# Side-chain replacements in an antibody Fv directed at a Rap1a immunity protein domain

A protein surface that mixes charged and nonpolar groups poses a problem for a binder: burying the nonpolar patches can strip water from nearby charges, which then need new partners. The target here, a Rap1a immunity protein domain-containing protein from Betaproteobacteria, presented such a surface, with glutamates and an arginine among small aliphatic and aromatic residues on helices and an adjoining loop. All complexes described were computational models, and the binding outcomes were predicted from them rather than measured.

Target sequence: MKLFRIIPLIIGAVLLSQANAFAQSDLPKNDASTAALVELCKNLNDTDAQNFCFGFGEGVYQTYLANRNAKQKPSICFSSEAGTREVILQEFLAWNQSNPQFNQERAAKTLVRFFEARYPCK

Starting Fv: VH: QVQLQQSGDDLVKPGASVKLSCKASGYTFTDYNMDWIKQRPGQGLEWIGRIDPKNGEIYYNEIFKGKATLTVDISSSTAYIQLSSLSSEDSAVYFCARRGDLTPLPAYWGQGTSVTVSS VL: DIQMTQSPASLSASVGETVTITCRTSGDITVFLAWYQQKQGKSPQLLVYNTNTLADGVPSRFSGSGSVTQYTLKISSLQPEDFGNYYCQHNNRSPYTFGGGTKVEIK

Modelled complex:
Amino acid sequence: MKLFRIIPLIIGAVLLSQANAFAQSDLPKNDASTAALVELCKNLNDTDAQNFCFGFGEGVYQTYLANRNAKQKPSICFSSEAGTREVILQEFLAWNQSNPQFNQERAAKTLVRFFEARYPCK
Amino acid sequence: QVQLQQSGDDLVKPGASVKLSCKASGYTFTDYNMDWIKQRPGQGLEWIGRIDPKNGEIYYNEIFKGKATLTVDISSSTAYIQLSSLSSEDSAVYFCARRGDLTPLPAYWGQGTSVTVSS
Amino acid sequence: DIQMTQSPASLSASVGETVTITCRTSGDITVFLAWYQQKQGKSPQLLVYNTNTLADGVPSRFSGSGSVTQYTLKISSLQPEDFGNYYCQHNNRSPYTFGGGTKVEIK
């Protein structure tokens, strides 16, 4: 009666999940770790990796803005001294080399730590 | 390809002002900040400040506030530094420098302009 | 303001030797440090940024390391063109101060 048309998609999803596990060697793994993001972002000649890397970083920042209480002092303050997204990416990669203790944490949390460390408010 | 051509050397009197130029070519002038750096004879480098030609925002080293004034002319792709109330301490080579593509720090330098303040 | 202290102020070395120049900072600059080379009568040239990233065209005999408040520039197998002055600069926060310089001379 009703569920059997959905079952073929479930079987296909399982096979796609296994194929995705093998394909994850060149793309971000299905973990949200800092280490996974850093390895992706190091691929400077891979356009898909770079687009994901910049999109993820922008998404983290926009989420910070969207959840901010406007009556509280901000913790991230970009200025015109901030470089381009390409400069900021290089700064993040360099910062991460000195901060390996965060490699197993969520990449989004680590990016916020980086933004707060690099672009603090007075 | 990036080139920064600075104005010729100046000999000036104490108490006067001088305006030095830095003409940029080989890139989109408004896309990159410009730094100014001072080097006294036989001495090291001093960072004077940075100007964003897109919006005119300036970041001064506090020790140069009141001494140096940074400006740009977008139409001629030229950055300027004006030095006021000159004294012997202002005798130096002044460099303009554009940031690198992947660093906000100076990567492309002008040839420098020597300012000599006669006593 | 962050103060930058270079050591040594000068050193003498022969072609083929390895030298190390140190830059100490008065505050934590994380890893945002660059190295410049300036030959007599010339403009400075960027060698290294973000501690250990070589600028374009810089030979691999140059290397940078360090973190927090202590940074080094290493020049392996010195060549005749490597003699000159070397400066560090931080990129942590304005003002972006330079070190006092290290003169590298032929022994």

Residues are numbered sequentially along each chain, not by an antibody convention. The prefixes H: and L: mark the binder's heavy and light chains, and unprefixed residues belong to the target. Each mutant was made from, and compared with, the best design so far, called the current lead.

## The helical surface from Q90 to R118

The first mutant, H:L102→I, altered a CDR-H3 leucine that packed against Q90. With this replacement, engagement of the target was predicted to be severely impaired, and the starting design remained the lead. No reliable binding geometry emerged. Isoleucine matches leucine in size but branches closer to the backbone, so shape probably mattered here beyond hydrophobicity.

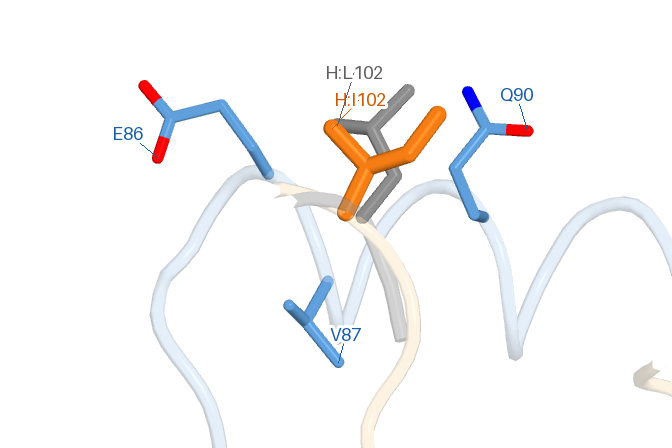
H:L102→I with target E86, V87 and Q90, showing the old side chain in gray, the new one in orange and target residues in blue. Dashes in these pictures mark polar contacts in a single prediction; only those that persist from model to model count as bonds in the text.

L:N91→R changed a CDR-L3 residue whose backbone hydrogen-bonded to R118. The mutant's predicted grip was far looser than before, and it was set aside. The complex could not be modeled with confidence. A long, positively charged side chain may have crowded the loop or repelled R118.

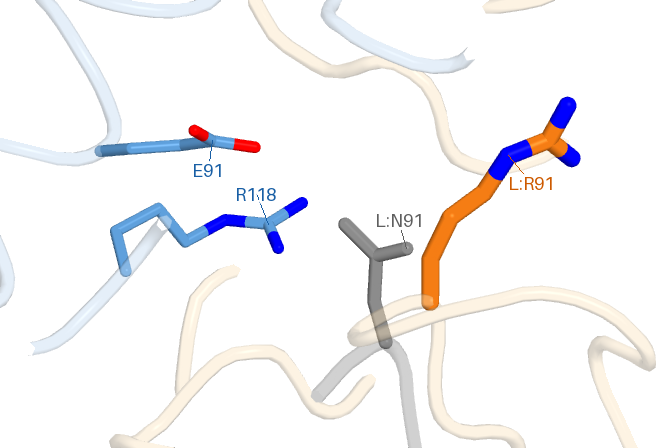
L:N91→R with target E91 and R118.

In CDR-L1, L:T30→Q replaced a threonine that rested against W95. On this prediction, the replacement made binding stronger, and the mutant became the current lead. The binder shifted on the target, with glutamine packing against A117 and hydrogen-bonding to its backbone. The longer side chain apparently reached a polar partner beyond threonine's range.

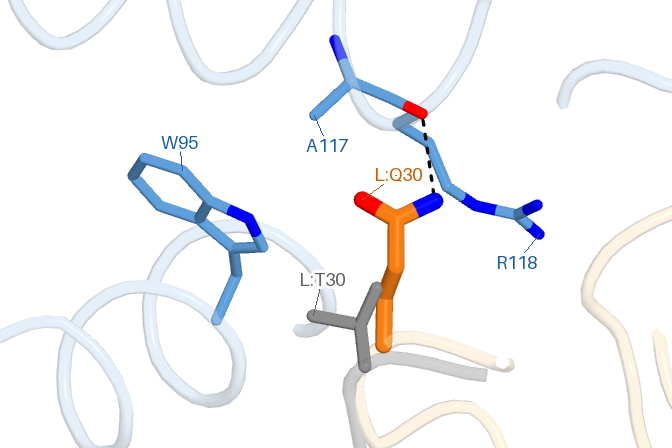
L:T30→Q with target W95, A117 and R118.

L:F32→I removed an aromatic ring that lay against E91 and R118. Applied to the current lead, it yielded a much weaker predicted binder and was discarded. The model gave no dependable placement. A flat ring can cover the aliphatic stems of charged residues and interact favorably with a guanidinium group, which isoleucine presumably could not reproduce.

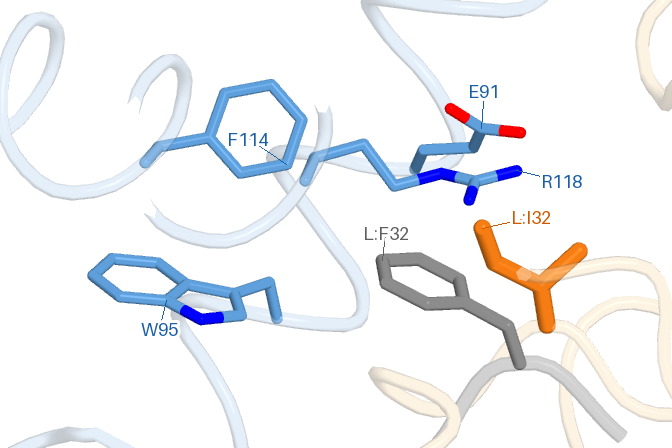
L:F32→I, overlaid on the earlier design's pose, with target E91, W95, F114 and R118.

L:N92→V altered another CDR-L3 residue that bound R118 through its backbone. Engagement was predicted to be enhanced, and the valine joined L:Q30 in the current lead. The same backbone hydrogen bond persisted, so the contacts did not explain the gain. A compact side chain may have steadied the loop or been easier to bury than an amide.

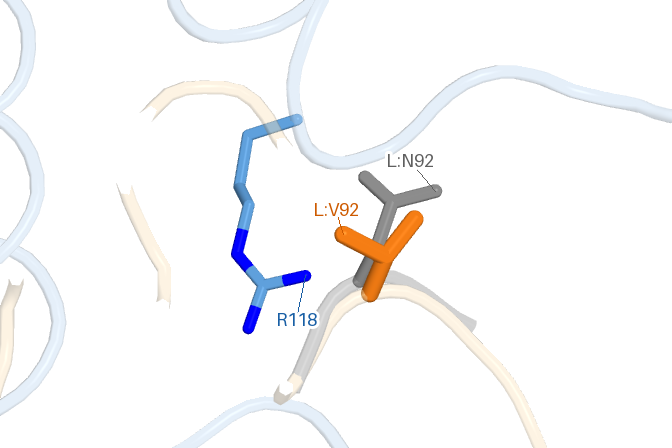
L:N92→V with target R118.

L:Q30→E put a carboxylate in place of the amide that contacted A117. This mutant's computed hold on the target was far looser, so glutamine stayed. Glutamate lost the A117 contacts and hydrogen-bonded to W95 instead. Because the two side chains are nearly identical in shape, the likely cause was chemical: a carboxylate cannot donate a hydrogen bond to a backbone carbonyl, and it adds charge near an already acidic site.

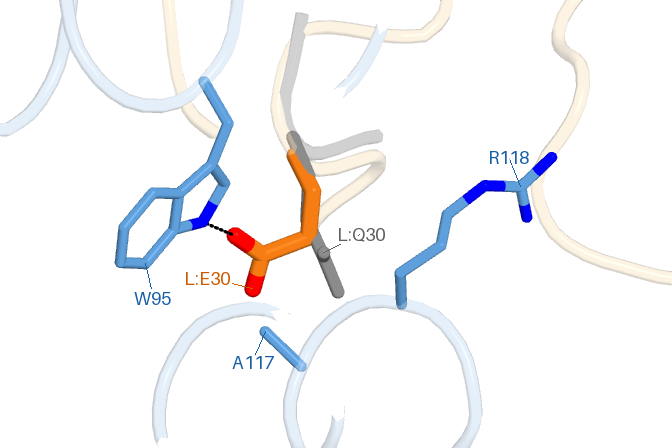
L:Q30→E with target W95, A117 and R118.

L:N91→T placed a short, β-branched residue where asparagine made its backbone hydrogen bond to R118. The prediction was for much weaker binding, and the lead was unchanged. The pose shifted, leaving threonine without a persistent target contact. Since both a larger and a smaller substitute fared poorly, the asparagine side chain may have helped position the backbone that met R118.

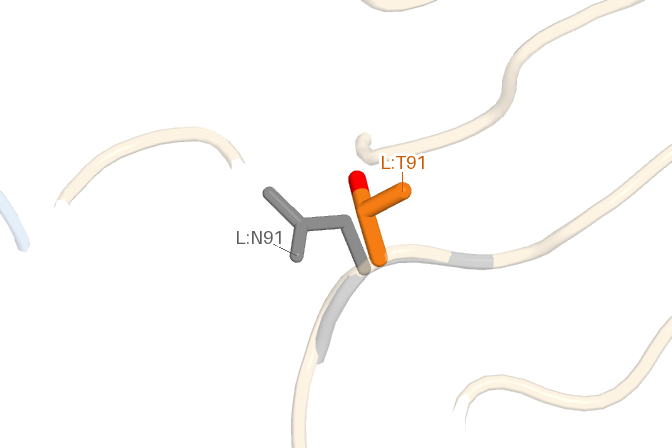
L:N91→T, with the previous binder overlaid on the new pose and no target residue near enough to draw.

## The CDR-H3 margin beside V87

H:D101→E lengthened an acidic residue that only grazed V87. It yielded a predicted binder roughly equivalent to the current lead and was not adopted. Glutamate brushed T84, E86 and V87 without forming a firm interaction, suggesting that there was room for the extra length but little to gain from it.

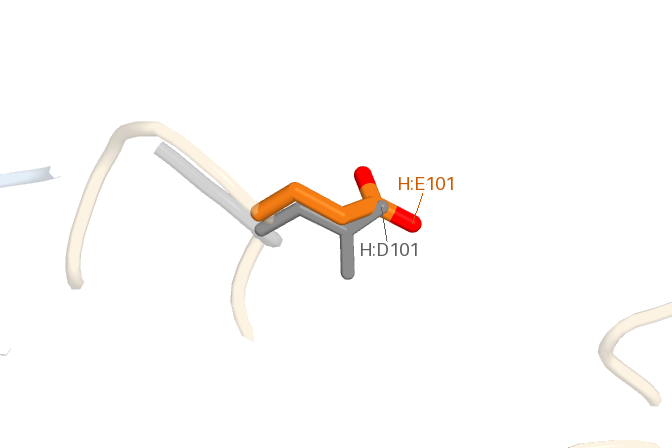
H:D101→E, with no target residue near enough to draw.

H:D101→N kept the size of that aspartate, at the fringe of V87, while removing its charge. Engagement was predicted to be greatly impaired, and aspartate was retained. Asparagine still just reached V87, and elsewhere L:F32 gained packing against W95. These contacts did not account for the loss. Because glutamate was tolerated, the negative charge may have supported the binder's own loop structure.

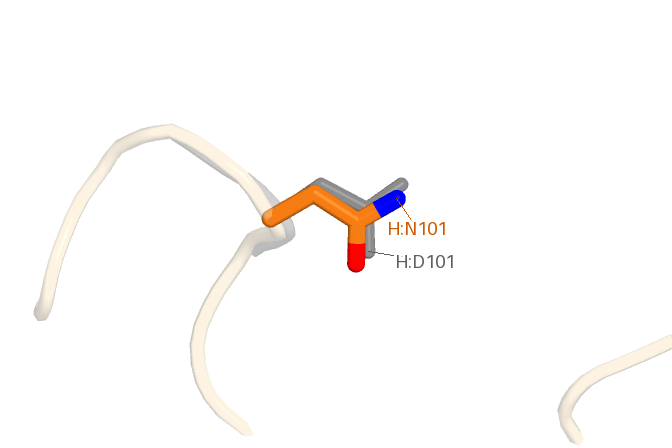
H:D101→N, with no target residue near enough to draw.

## The light-chain loops facing A117 and R118

L:V92→I added a single carbon to the valine whose backbone bonded to R118. The modeled grip was far looser than before, so valine stayed. The binder adopted a different pose in which isoleucine had no stable target contact. Space was probably limited here, with the branched valine fitting and its longer relative too bulky.

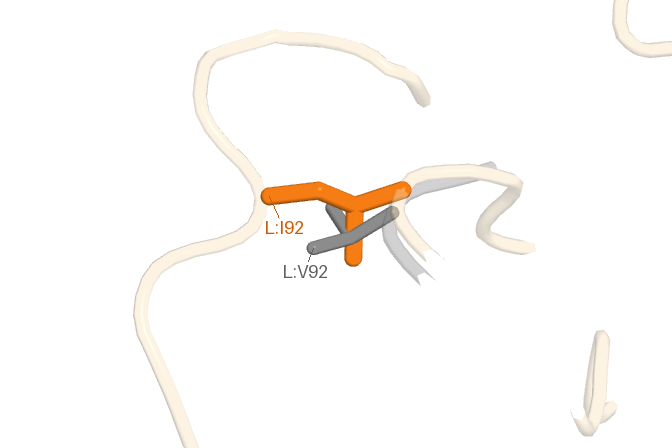
L:V92→I, with the previous binder overlaid on the new pose and no target residue near enough to draw.

L:Q30→D exchanged the glutamine anchored on A117 for a shorter, acidic residue. On this prediction, binding became much weaker, and the mutant was dropped. Aspartate formed a salt bridge with R68, but in a different pose and without the A117 contacts. Like glutamate, it lacked a side-chain hydrogen-bond donor, and the new ion pair apparently could not compensate for the lost arrangement.

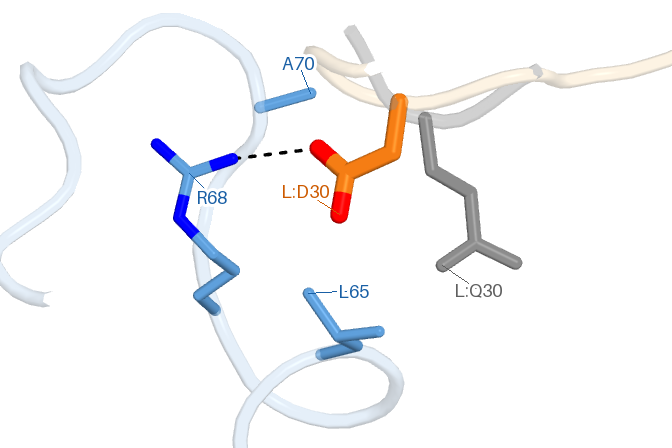
L:Q30→D, with the previous binder overlaid on the new pose, near target L65, R68 and A70.

## The surface around V87 and E91

H:R99→L replaced a CDR-H3 arginine that lightly touched T84 and V87. It gave about the same predicted binding as the current lead and was not carried forward. Leucine made no lasting contact with the target, so the arginine's charge and marginal contacts probably contributed little.

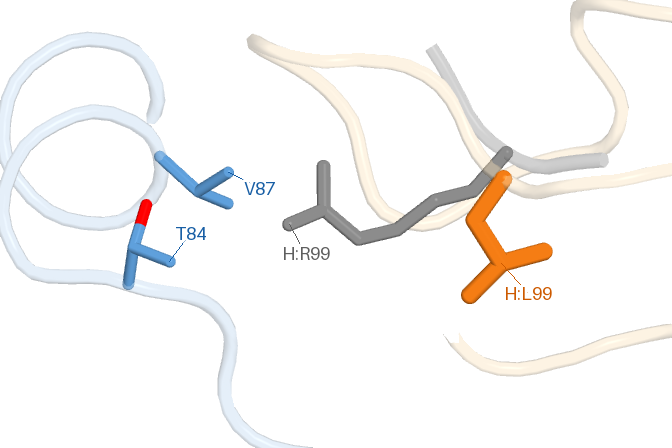
H:R99→L with target T84 and V87.

H:P104→I changed a CDR-H3 proline that packed against V87. Engagement was predicted to improve, and this mutant became the current lead. Isoleucine made only glancing contacts, spread over E81, A82, G83, V87 and R118. It may have filled the space between the target's loop and helices more fully, or removing proline may have relaxed CDR-H3; the contacts did not distinguish these explanations.

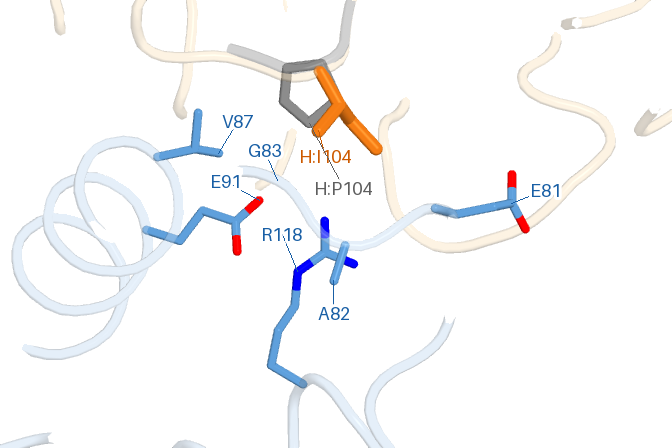
H:P104→I with target E81, A82, G83, V87, E91 and R118.

L:F32→L substituted a γ-branched aliphatic side chain for the ring lying on E91 and R118. The predicted grip was much looser, and phenylalanine was kept. No trustworthy pose was obtained. That leucine and isoleucine both fared badly suggested a need for the ring's flat shape or aromatic character.

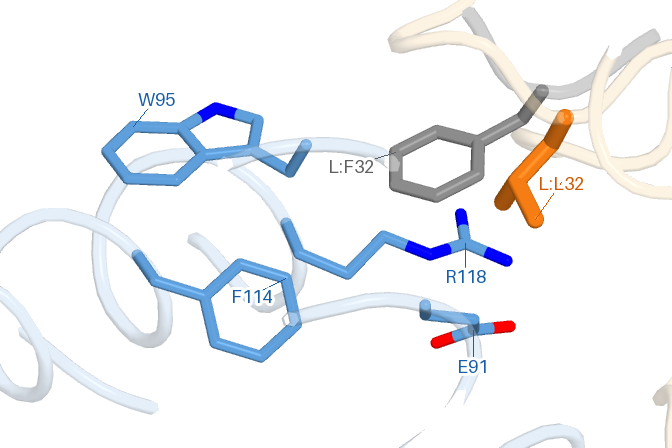
L:F32→L, overlaid on the earlier design's pose, with target E91, W95, F114 and R118.

## The interface as a whole

The best design combined L:T30→Q, L:N92→V and H:P104→I. Its interface was modeled with confidence, and its predicted binding was far better than that of the starting Fv.

Final Fv: VH: QVQLQQSGDDLVKPGASVKLSCKASGYTFTDYNMDWIKQRPGQGLEWIGRIDPKNGEIYYNEIFKGKATLTVDISSSTAYIQLSSLSSEDSAVYFCARRGDLTILPAYWGQGTSVTVSS VL: DIQMTQSPASLSASVGETVTITCRTSGDIQVFLAWYQQKQGKSPQLLVYNTNTLADGVPSRFSGSGSVTQYTLKISSLQPEDFGNYYCQHNVRSPYTFGGGTKVEIK

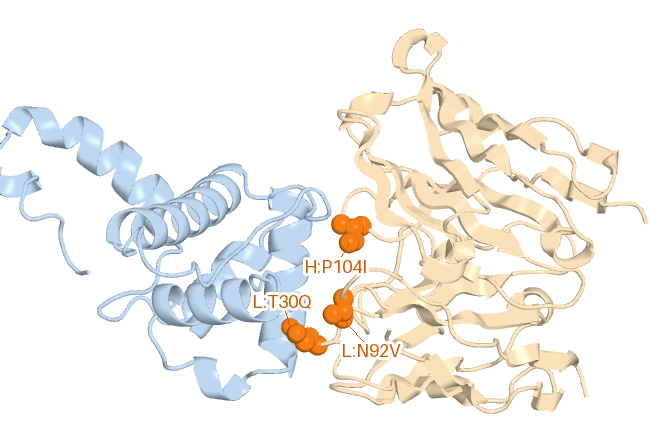
The final complex, with the target in pale blue, the binder in pale orange and the side chains that differ from the start as orange spheres.

Several contacts in the final model were never tested by replacement. On the target loop, H:E57 and H:Y59 hydrogen-bonded to S80, while E81 formed a salt bridge with H:R50, hydrogen-bonded to L:Y96 and packed against both tyrosines. On the neighboring helix, L:V31 and L:N50 packed against A94, and L:N52 hydrogen-bonded to Q97.

At the tested positions, the predictions favored a close fit around R118: an aromatic ring at L:32, which also covered E91, and backbone hydrogen bonds from asparagine at L:91 and the compact valine at L:92. They favored a long, neutral hydrogen-bond donor at L:30 to reach A117. In CDR-H3 they favored leucine at H:102 against E86 and Q90, isoleucine over proline at H:104, and an acidic residue at H:101, while H:99 accepted either arginine or leucine. They disfavored acids at L:30, aliphatic substitutes at L:32, arginine or threonine at L:91, and even the seemingly conservative choices of isoleucine at L:92 or H:102 and asparagine at H:101.